Client: This site on a DUF5666 domain-containing protein from Bacteroidota poses a mixed chemical problem. Its loops offer leucines and a phenylalanine, while its strands carry lysines and acids. How does a minibinder cover the greasy groups and still accommodate the charges?

The target sequence is: MTRYFTAALILLLMSCSGNSTETKDKDKYQKSQESMEEVEQKNPQRFLSAKIDTKKNLLGQTVVKGTITSTAKIVSFKDVSITLRFFSKTGALLEEDQDTVFETVSPGSSVKFKTKYFAPKDSDSVSVTVTGAKL

The starting binder, 71 residues long, is: QRHLSKKEMRKLMYKKFKEKLEEYISKGIKATEEEYEEFEEELDDFYELEGDEEDDQLKELIRLYKKLKAQ

In silico complex, binder last:
């Protein structure tokens, strides 16, 4: 007699819990957050941007001062990979250089960096893109 | 700059740094306070790039910098 009541109670609990709006809302929230986290982890360059200002120092190096900003909601990024592109006055691409910013960028945060380059001859301008990061 | 090893980068920095210091000395240019601070920053950065061995490049840059300060 006790075994039948226990079995029926378990079936009722499974039945009730499986169909509640509260349970579906919790599952949707958890799935949404997990999906966002995976997107952020797999595509850091989609959530990171960089802006730079440049000047020449006494050695003739181009000093690049920049800010990396994250729009991620969940994931922190570190060891941010950037590509710098040096252009002539006429807009010709003269050189691409890759570098790493050894900083951690929390969700919604910004970090500053400074780096120095001997720019190619006839360089007039520099652009930057974020190409990746580590977790 | 992707074409340069760390050793090649350090060698290029030495060349440019030496040329700038020698220009100031030969032309009698009186460096500003801000320029002295910049020279000292660049000298520290060069020192930190030093390998396991002392090299004559760092010693020469220090010699030229002291000569510039004395004029």
């Amino acid at each position: 007699m006790t075994r039948y009541f226990t079995a029926a109670l378990i079936l009722l609990l499974m039945s009730c819990s499986g169909n509640s709006t509260e349970t579906k809302d919790k599952d949707k929230y958890q799935k949404s957050q997990e999906s966002m986290e995976e997107v952020e982890q797999k595509n850091p360059q989609r959530f990171l941007s960089a802006k730079i200002d440049t000047k020449k120092n006494l050695l003739g190096q181009t000093v690049v001062k920049g800010t990396i900003t994250s729009t991620a909601k969940i994931v922190s990024f570190k060891d941010v990979s950037i590509t710098l592109r040096f252009f002539s006055k006429t807009g010709a691409l003269l050189e691409e250089d890759q570098d790493t910013v050894f900083e951690t960028v929390s969700p919604g945060s910004s970090v500053k960096f400074k780096t120095k380059y001997f720019a190619p001859k006839d360089s007039d301008s520099v652009s930057v893109t974020v190409t990746g990061a580590k977790l | 700059q992707r074409h340069l090893s760390k050793k090649e980068m350090r060698k290029l920095m030495y060349k440019k740094f030496k040329e700038k210091l020698e220009e100031y000395i030969s032309k009698g240019i009186k460096a500003t306070e801000e320029e002295y601070e910049e020279f000292e920053e660049e000298l520290d950065d060069f020192y930190e790039l030093e390998g396991d061995e002392e090299d004559d490049q760092l010693k020469e840059l220090i010699r030229l910098y002291k000569k510039l300060k004395a004029q």

Consultant: The binder meets the site with two helices and its N-terminal loop, so we can weigh each swap against the working design, meaning the best so far. All structures and binding effects here are model predictions, and experiments might show something different.

Client: The binder's Arg2 hydrogen-bonds through its backbone to the target's Asp97. Asparagine in place of Arg2: good idea or bad idea for binding?

Consultant: Bad idea; predicted binding drops sharply, and no reliable pose emerges. Asparagine could make the same backbone bond, so that contact doesn't explain the loss. Arginine's positive charge may matter beside the target's acidic Glu95 and Asp97.

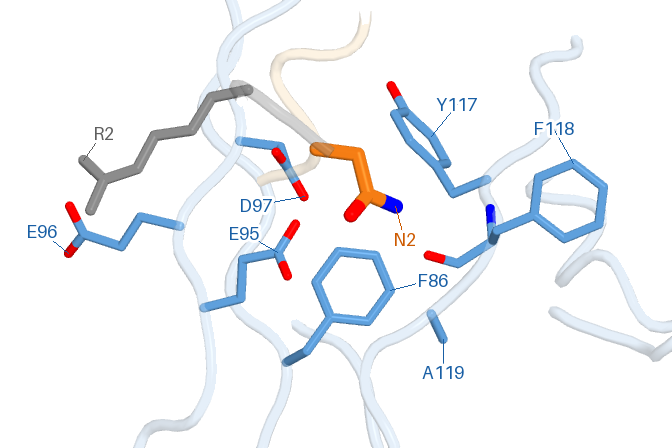
Asparagine (orange) in place of Arg2 (gray), overlaid on the earlier pose, with target residues including Glu95, Asp97 and Phe118 in blue. Dashes in these pictures mark polar contacts in a single prediction; a bond that most other predictions lack is treated as absent in the text.

Client: The binder's Glu38, in the second helix, lies against the target's Asn57 and Leu58 and hydrogen-bonds to the Leu58 backbone. Say whether leucine in place of Glu38 raises binding.

Consultant: It doesn't; it lowers predicted binding greatly and leaves the pose uncertain. Leucine might look suited to a greasy loop, but its side chain cannot accept that hydrogen bond.

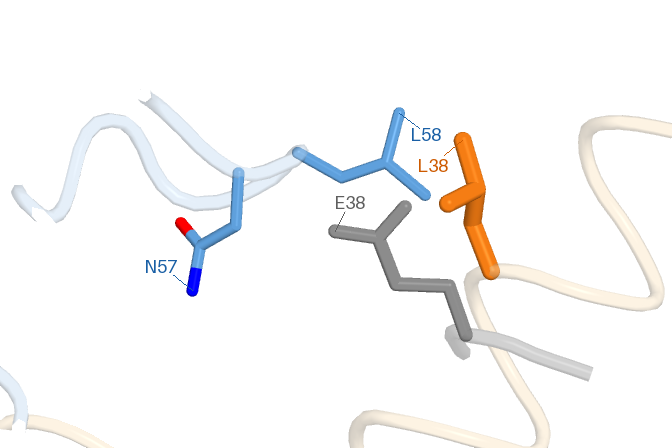
Leucine in place of Glu38, beside the target's Asn57 and Leu58.

Client: Take glutamine in place of Arg2, by the target's Asp97, plus alanine in place of Leu12, a first-helix residue touching the target's Phe118. Is that likely to harm binding?

Consultant: Yes, likely very harmful, with no dependable pose. The pair removes a positive charge and trims a hydrophobic contact, and either could be responsible.

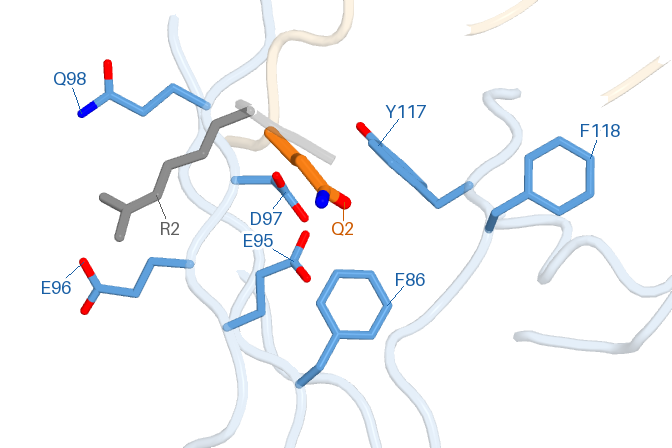
Glutamine in place of Arg2, overlaid on the earlier pose near the target's Glu95, Asp97 and Gln98.

Client: Isoleucine in place of Leu12 alone, against the target's Phe118: good idea or bad?

Consultant: Bad idea; modelled binding drops, though less steeply, and the pose is doubtful. The two side chains are equally large and similarly greasy, so shape probably counts here.

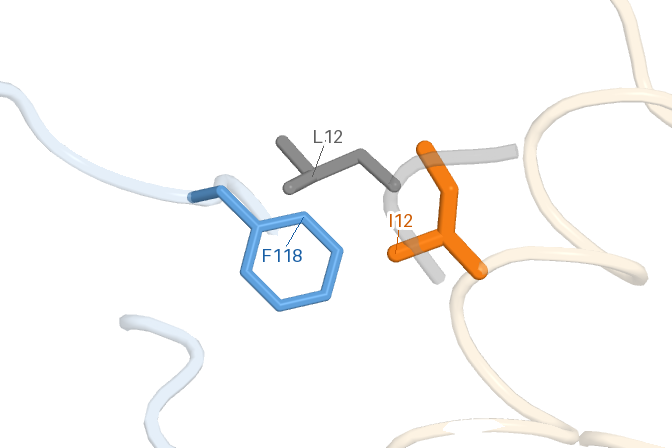
Isoleucine in place of Leu12, beside the target's Phe118.

Client: The binder's Phe17, in the first helix, rests on the target's Leu59. Say whether tyrosine in place of Phe17 raises binding, together with aspartate in place of Glu38, the partner of the target's Leu58 backbone.

Consultant: It doesn't; computed binding falls a long way, without a convincing pose. Aspartate may be too short for the backbone bond, or tyrosine's hydroxyl may suit its surroundings poorly. This round can't separate them.

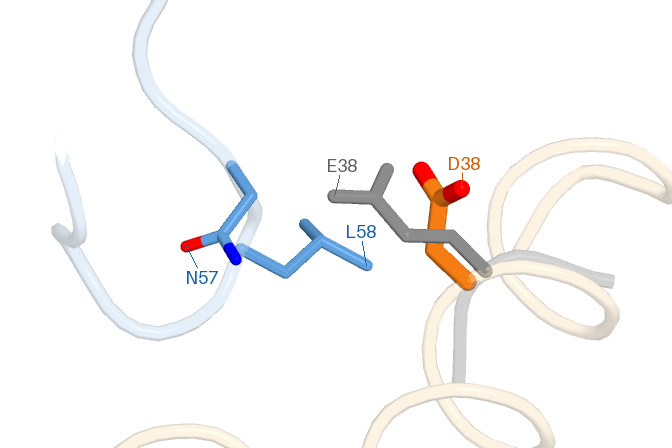
Aspartate in place of Glu38, overlaid on the earlier pose by the target's Asn57 and Leu58.

Client: Is isoleucine in place of Arg2, next to the target's Asp97, likely to be harmful?

Consultant: Yes, a large loss is predicted, and the binder has no clear placement. Polar and greasy replacements have now both fared badly, which fits a role for arginine's charge or reach.

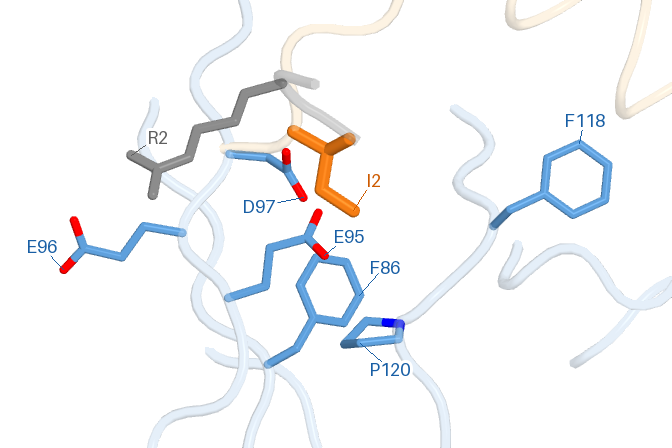
Isoleucine in place of Arg2, overlaid on the earlier pose near the target's Glu95, Asp97 and Phe118.

Client: Leucine in place of Phe17, which touches the target's Leu59: good idea or bad?

Consultant: Bad idea; expected binding drops steeply and the pose is unreliable. Leucine keeps the position hydrophobic, so that property alone seems insufficient.

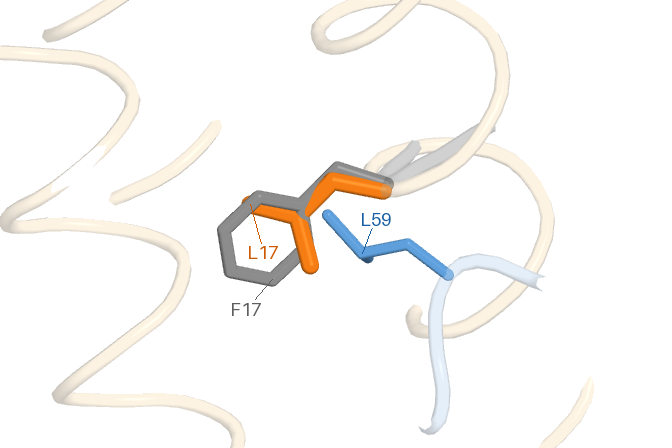
Leucine in place of Phe17, overlaid on the earlier pose by the target's Leu59.

Client: Consider valine in place of Leu12, on the target's Phe118, with tyrosine in place of Lys20, a first-helix residue that only grazes the target's Leu58. Say whether this raises binding.

Consultant: It doesn't; predicted binding is about flat, so the starting binder remains the working design. Val12 still meets Phe118, and Tyr20 settles against Leu58. The binder's Gln1, Met13 and Phe17 gain contacts with the target's Phe118, Leu59 and Leu58 respectively, while its Glu35 leaves Leu58. Gains and losses may cancel.

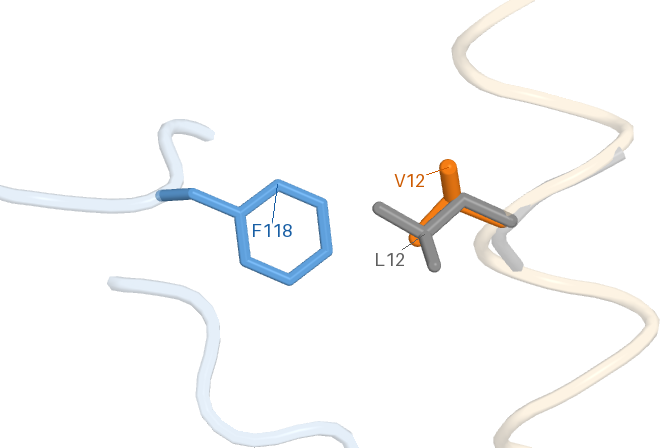
Valine in place of Leu12 by the target's Phe118, with the old binder overlaid on the new pose.

Client: The binder's Lys16 lies against the target's Phe118, and its Phe39, in the second helix, against Leu58. Is isoleucine in place of Lys16, with leucine in place of Phe39, likely to be harmful?

Consultant: Yes, likely very harmful, and no trustworthy pose results. Lysine's long carbon chain and phenylalanine's broad ring may each cover the target better than their replacements, though neither swap is isolated.

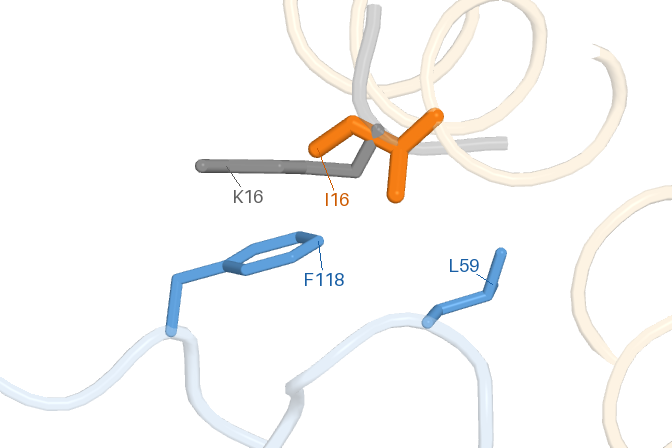
Isoleucine in place of Lys16, near the target's Leu59 and Phe118.

Client: Isoleucine in place of Met9, another first-helix contact of the target's Phe118, plus tyrosine in place of Phe17, on the target's Leu59: good idea or bad?

Consultant: Bad idea; modelled binding drops heavily, with the pose unresolved. Flexible methionine may fit around the ring better, but Tyr17 appears in two poor pairs and is also a suspect.

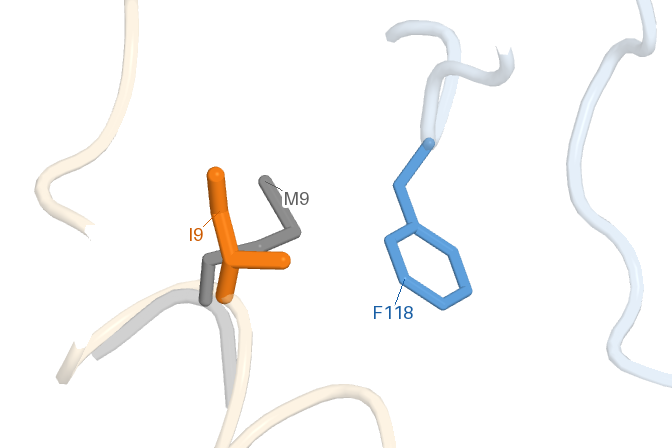
Isoleucine in place of Met9, overlaid on the earlier pose beside the target's Phe118.

Client: Say whether valine in place of Glu38, against the target's Asn57 and Leu58, raises binding.

Consultant: It doesn't; it lowers predicted binding markedly, with no secure pose. Like leucine, valine offers no side-chain partner for the Leu58 backbone.

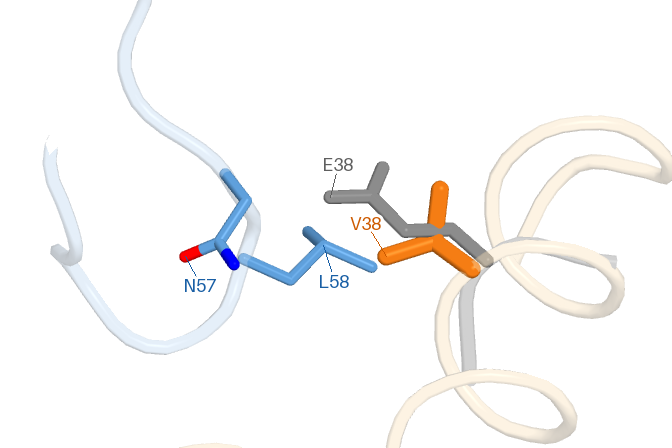
Valine in place of Glu38, overlaid on the earlier pose by the target's Asn57 and Leu58.

Client: The binder's Glu42, in the second helix, hydrogen-bonds to the target's Asn57, touches Leu59 and forms a salt bridge with Lys116. Is glycine in place of Glu42 likely to be harmful?

Consultant: No, likely beneficial, and this becomes the working design. Gly42 only brushes Leu59, while the binder's Glu41 now rests against Lys116. Perhaps the glutamate crowds this spot, or shedding its water beside a leucine costs more than its bonds repay.

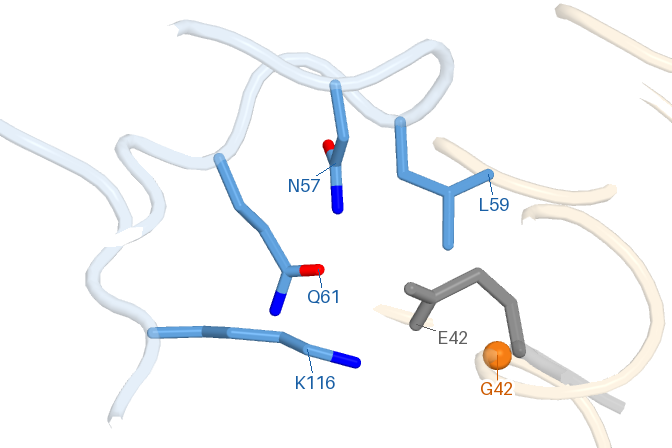
Glycine in place of Glu42, near the target's Asn57, Leu59, Gln61 and Lys116.

Client: In this design, the binder's Gln1 touches the target's Phe118 and hydrogen-bonds to its backbone, while the binder's Asp45 forms a salt bridge with Lys116. Lysine in place of Gln1, with asparagine in place of Asp45: good idea or bad?

Consultant: Bad idea; computed binding drops sharply and the pose becomes uncertain. Asparagine cannot keep the salt bridge, and lysine lacks glutamine's amide. Either loss could explain it.

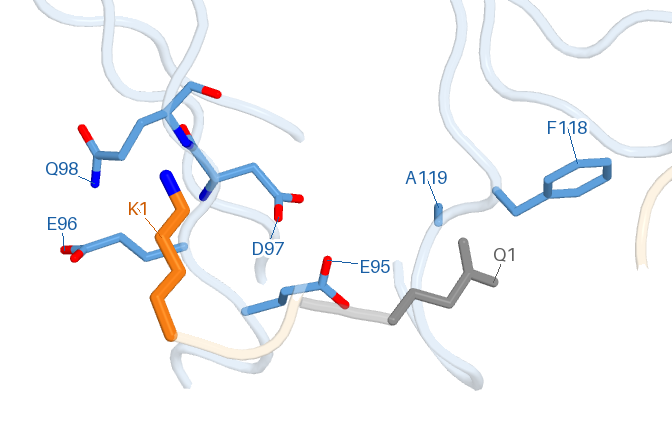
Lysine in place of Gln1, overlaid on the earlier pose near the target's Glu95, Asp97 and Phe118.

Client: Say whether arginine in place of Lys16, on the target's Phe118, raises binding when paired with proline in place of Glu38, on the target's Asn57 and Leu58.

Consultant: It doesn't; predicted binding is far lower, with no credible pose. Proline gives up the carboxylate and can distort a helix, making it the likelier cause. Arginine's own effect is unknown.

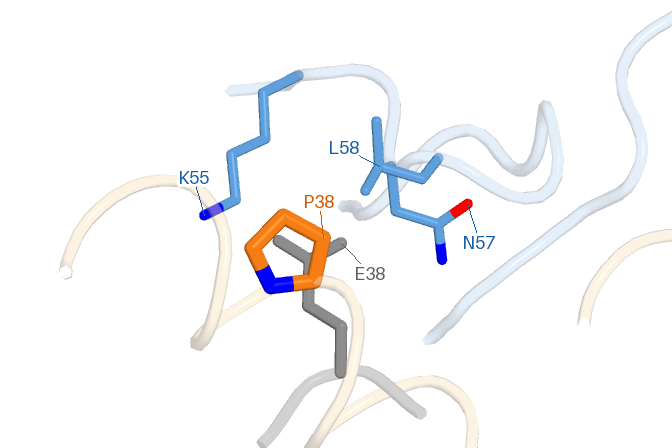
Proline in place of Glu38, by the target's Lys55, Asn57 and Leu58.

Client: Is valine in place of Lys16, with tryptophan in place of Phe17, likely to be harmful? The old residues touch the target's Phe118 and Leu59 respectively.

Consultant: Yes, likely harmful, though less so than the previous pair. Val16 touches both Leu59 and Phe118, and Trp17 stays on Leu59, but the binder's Glu41 no longer rests against Lys116. Added greasy bulk at 17 may fit poorly, although the contacts don't settle which swap is responsible.

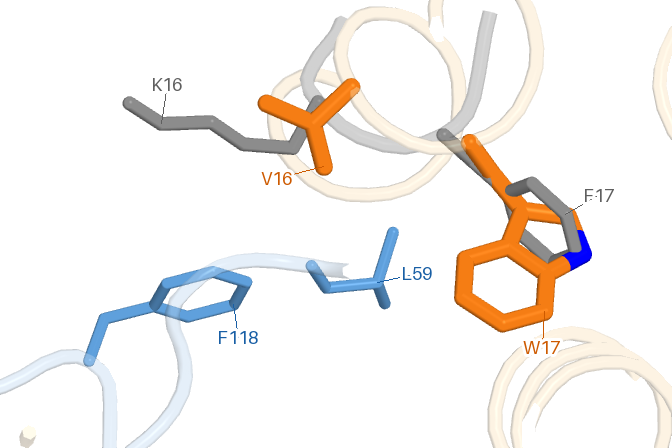
Valine in place of Lys16 and tryptophan in place of Phe17, by the target's Leu59 and Phe118.

Client: Asparagine in place of Gln1, which meets the target's Phe118 and bonds to its backbone: good idea or bad?

Consultant: Neither, really. Predicted binding holds steady, and the working design keeps Gln1. Asn1 preserves both Phe118 contacts, touches the target's Tyr117 and bonds through its own backbone to Glu95 and Asp97. The binder's Arg2 also leans on Asp97. These extra contacts bring no clear gain, perhaps because a mobile chain end is costly to pin down.

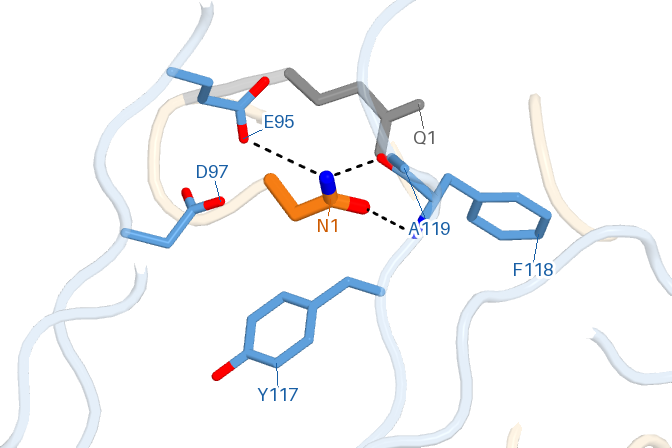
Asparagine in place of Gln1, near the target's Glu95, Asp97, Tyr117 and Phe118.

Client: The binder's Tyr24 skims the target's Leu58, as its Gly42 does Leu59. Say whether isoleucine in place of Tyr24, with aspartate in place of Gly42, raises binding.

Consultant: It doesn't; modelled binding falls steeply and the pose is in doubt. Putting an acid back at 42 may revive the crowding or the cost of shedding water, but losing Tyr24 could also matter.

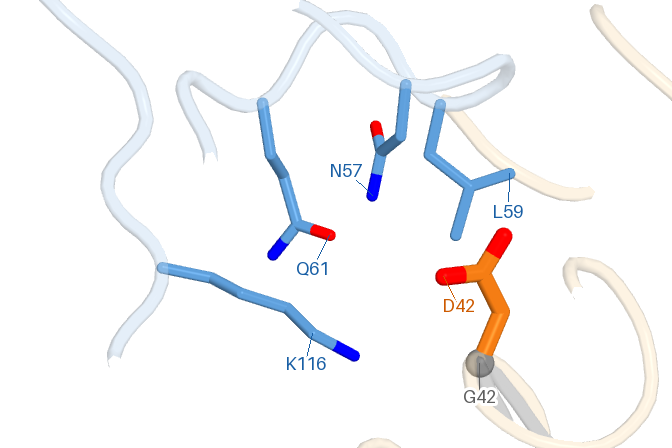
Aspartate in place of Gly42, overlaid on the earlier pose near the target's Asn57, Leu59 and Lys116.

Client: Is alanine in place of Glu38, the partner of the target's Leu58 backbone, likely to be harmful?

Consultant: Yes, likely very harmful, again without a reliable pose. Alanine is small and suits helices, so the missing glutamate contacts are a better explanation than crowding.

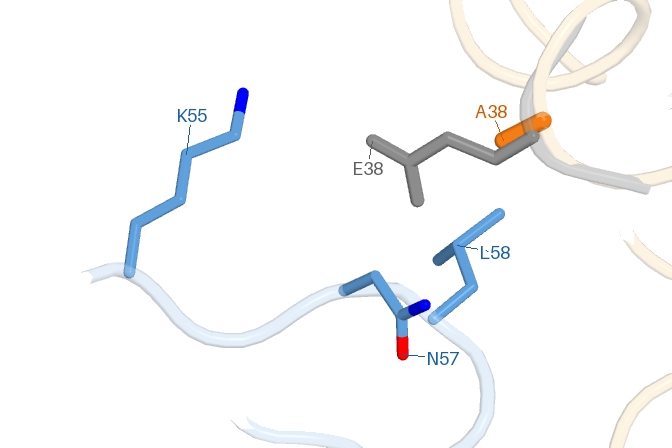
Alanine in place of Glu38, overlaid on the earlier pose by the target's Lys55, Asn57 and Leu58.

Client: Asparagine in place of Gln1, at the target's Phe118, with valine in place of Phe17, on the target's Leu59: good idea or bad?

Consultant: Good idea; predicted affinity rises, and both swaps enter the working design. Asn1 bonds to the Phe118 backbone, touches the target's Tyr117 and bonds through its own backbone to Glu95. Val17 keeps the Leu59 contact, while the binder's Glu41 no longer packs against Lys116. Asn1 alone is neutral, which points to valine or the combination. The contacts don't explain why valine fares better than leucine, whose round also had Glu42 present.

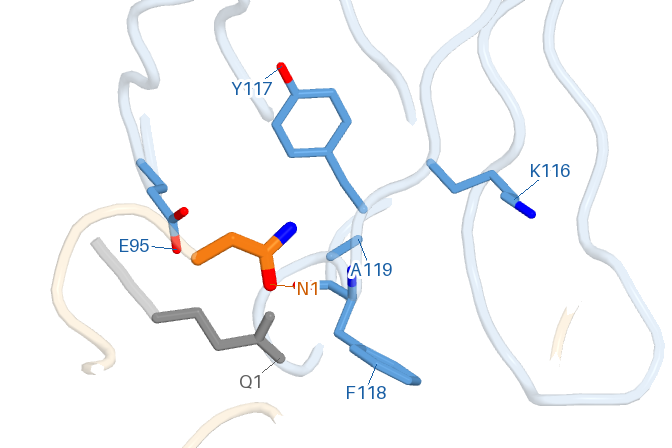
Asparagine in place of Gln1, near the target's Glu95, Lys116, Tyr117 and Phe118.

Client: Which design is best overall?

Consultant: That one, carrying Asn1, Val17 and Gly42. It has a confidently modelled interface and is predicted to bind far better than the start.

Its sequence is: NRHLSKKEMRKLMYKKVKEKLEEYISKGIKATEEEYEEFEEGLDDFYELEGDEEDDQLKELIRLYKKLKAQ

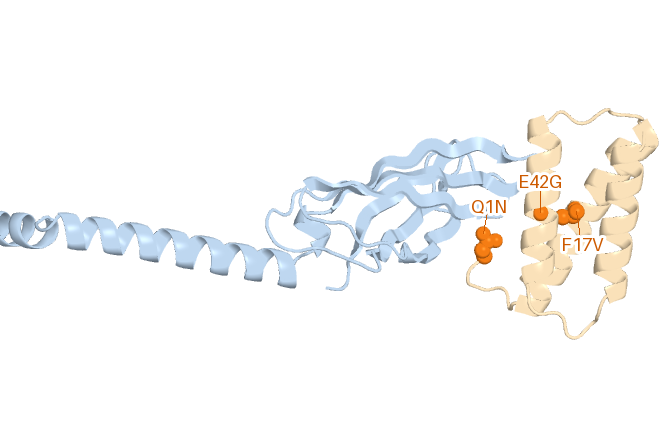
The final complex, with the target pale blue, the binder pale orange and the side chains that differ from the start as orange spheres.

Client: So what does this target want from a binder?

Consultant: The predictions favor well-fitted hydrophobic cover for its loops. The binder's Met9, Leu12, Met13 and the carbon chain of Lys16 surround the target's Phe118. Val17 meets Leu59, while Lys20, Glu35 and Phe39 lie against Leu58.

They also favor precisely placed polar groups: glutamate at binder position 38 for the Leu58 backbone, an amide side chain at 1 by Phe118, and arginine at 2 near the target's acids. The binder's Glu34 pairs with the target's Lys55, Glu41 with Lys114 and Lys116, and Asp45 with Lys116, though no round tests these salt bridges singly.

Position 42 does best as glycine among the residues tried, even at the price of a salt bridge. The predictions argue against an acid there, against replacing Arg2 or Glu38, and against assuming that similar greasy side chains are interchangeable at 12 or 17.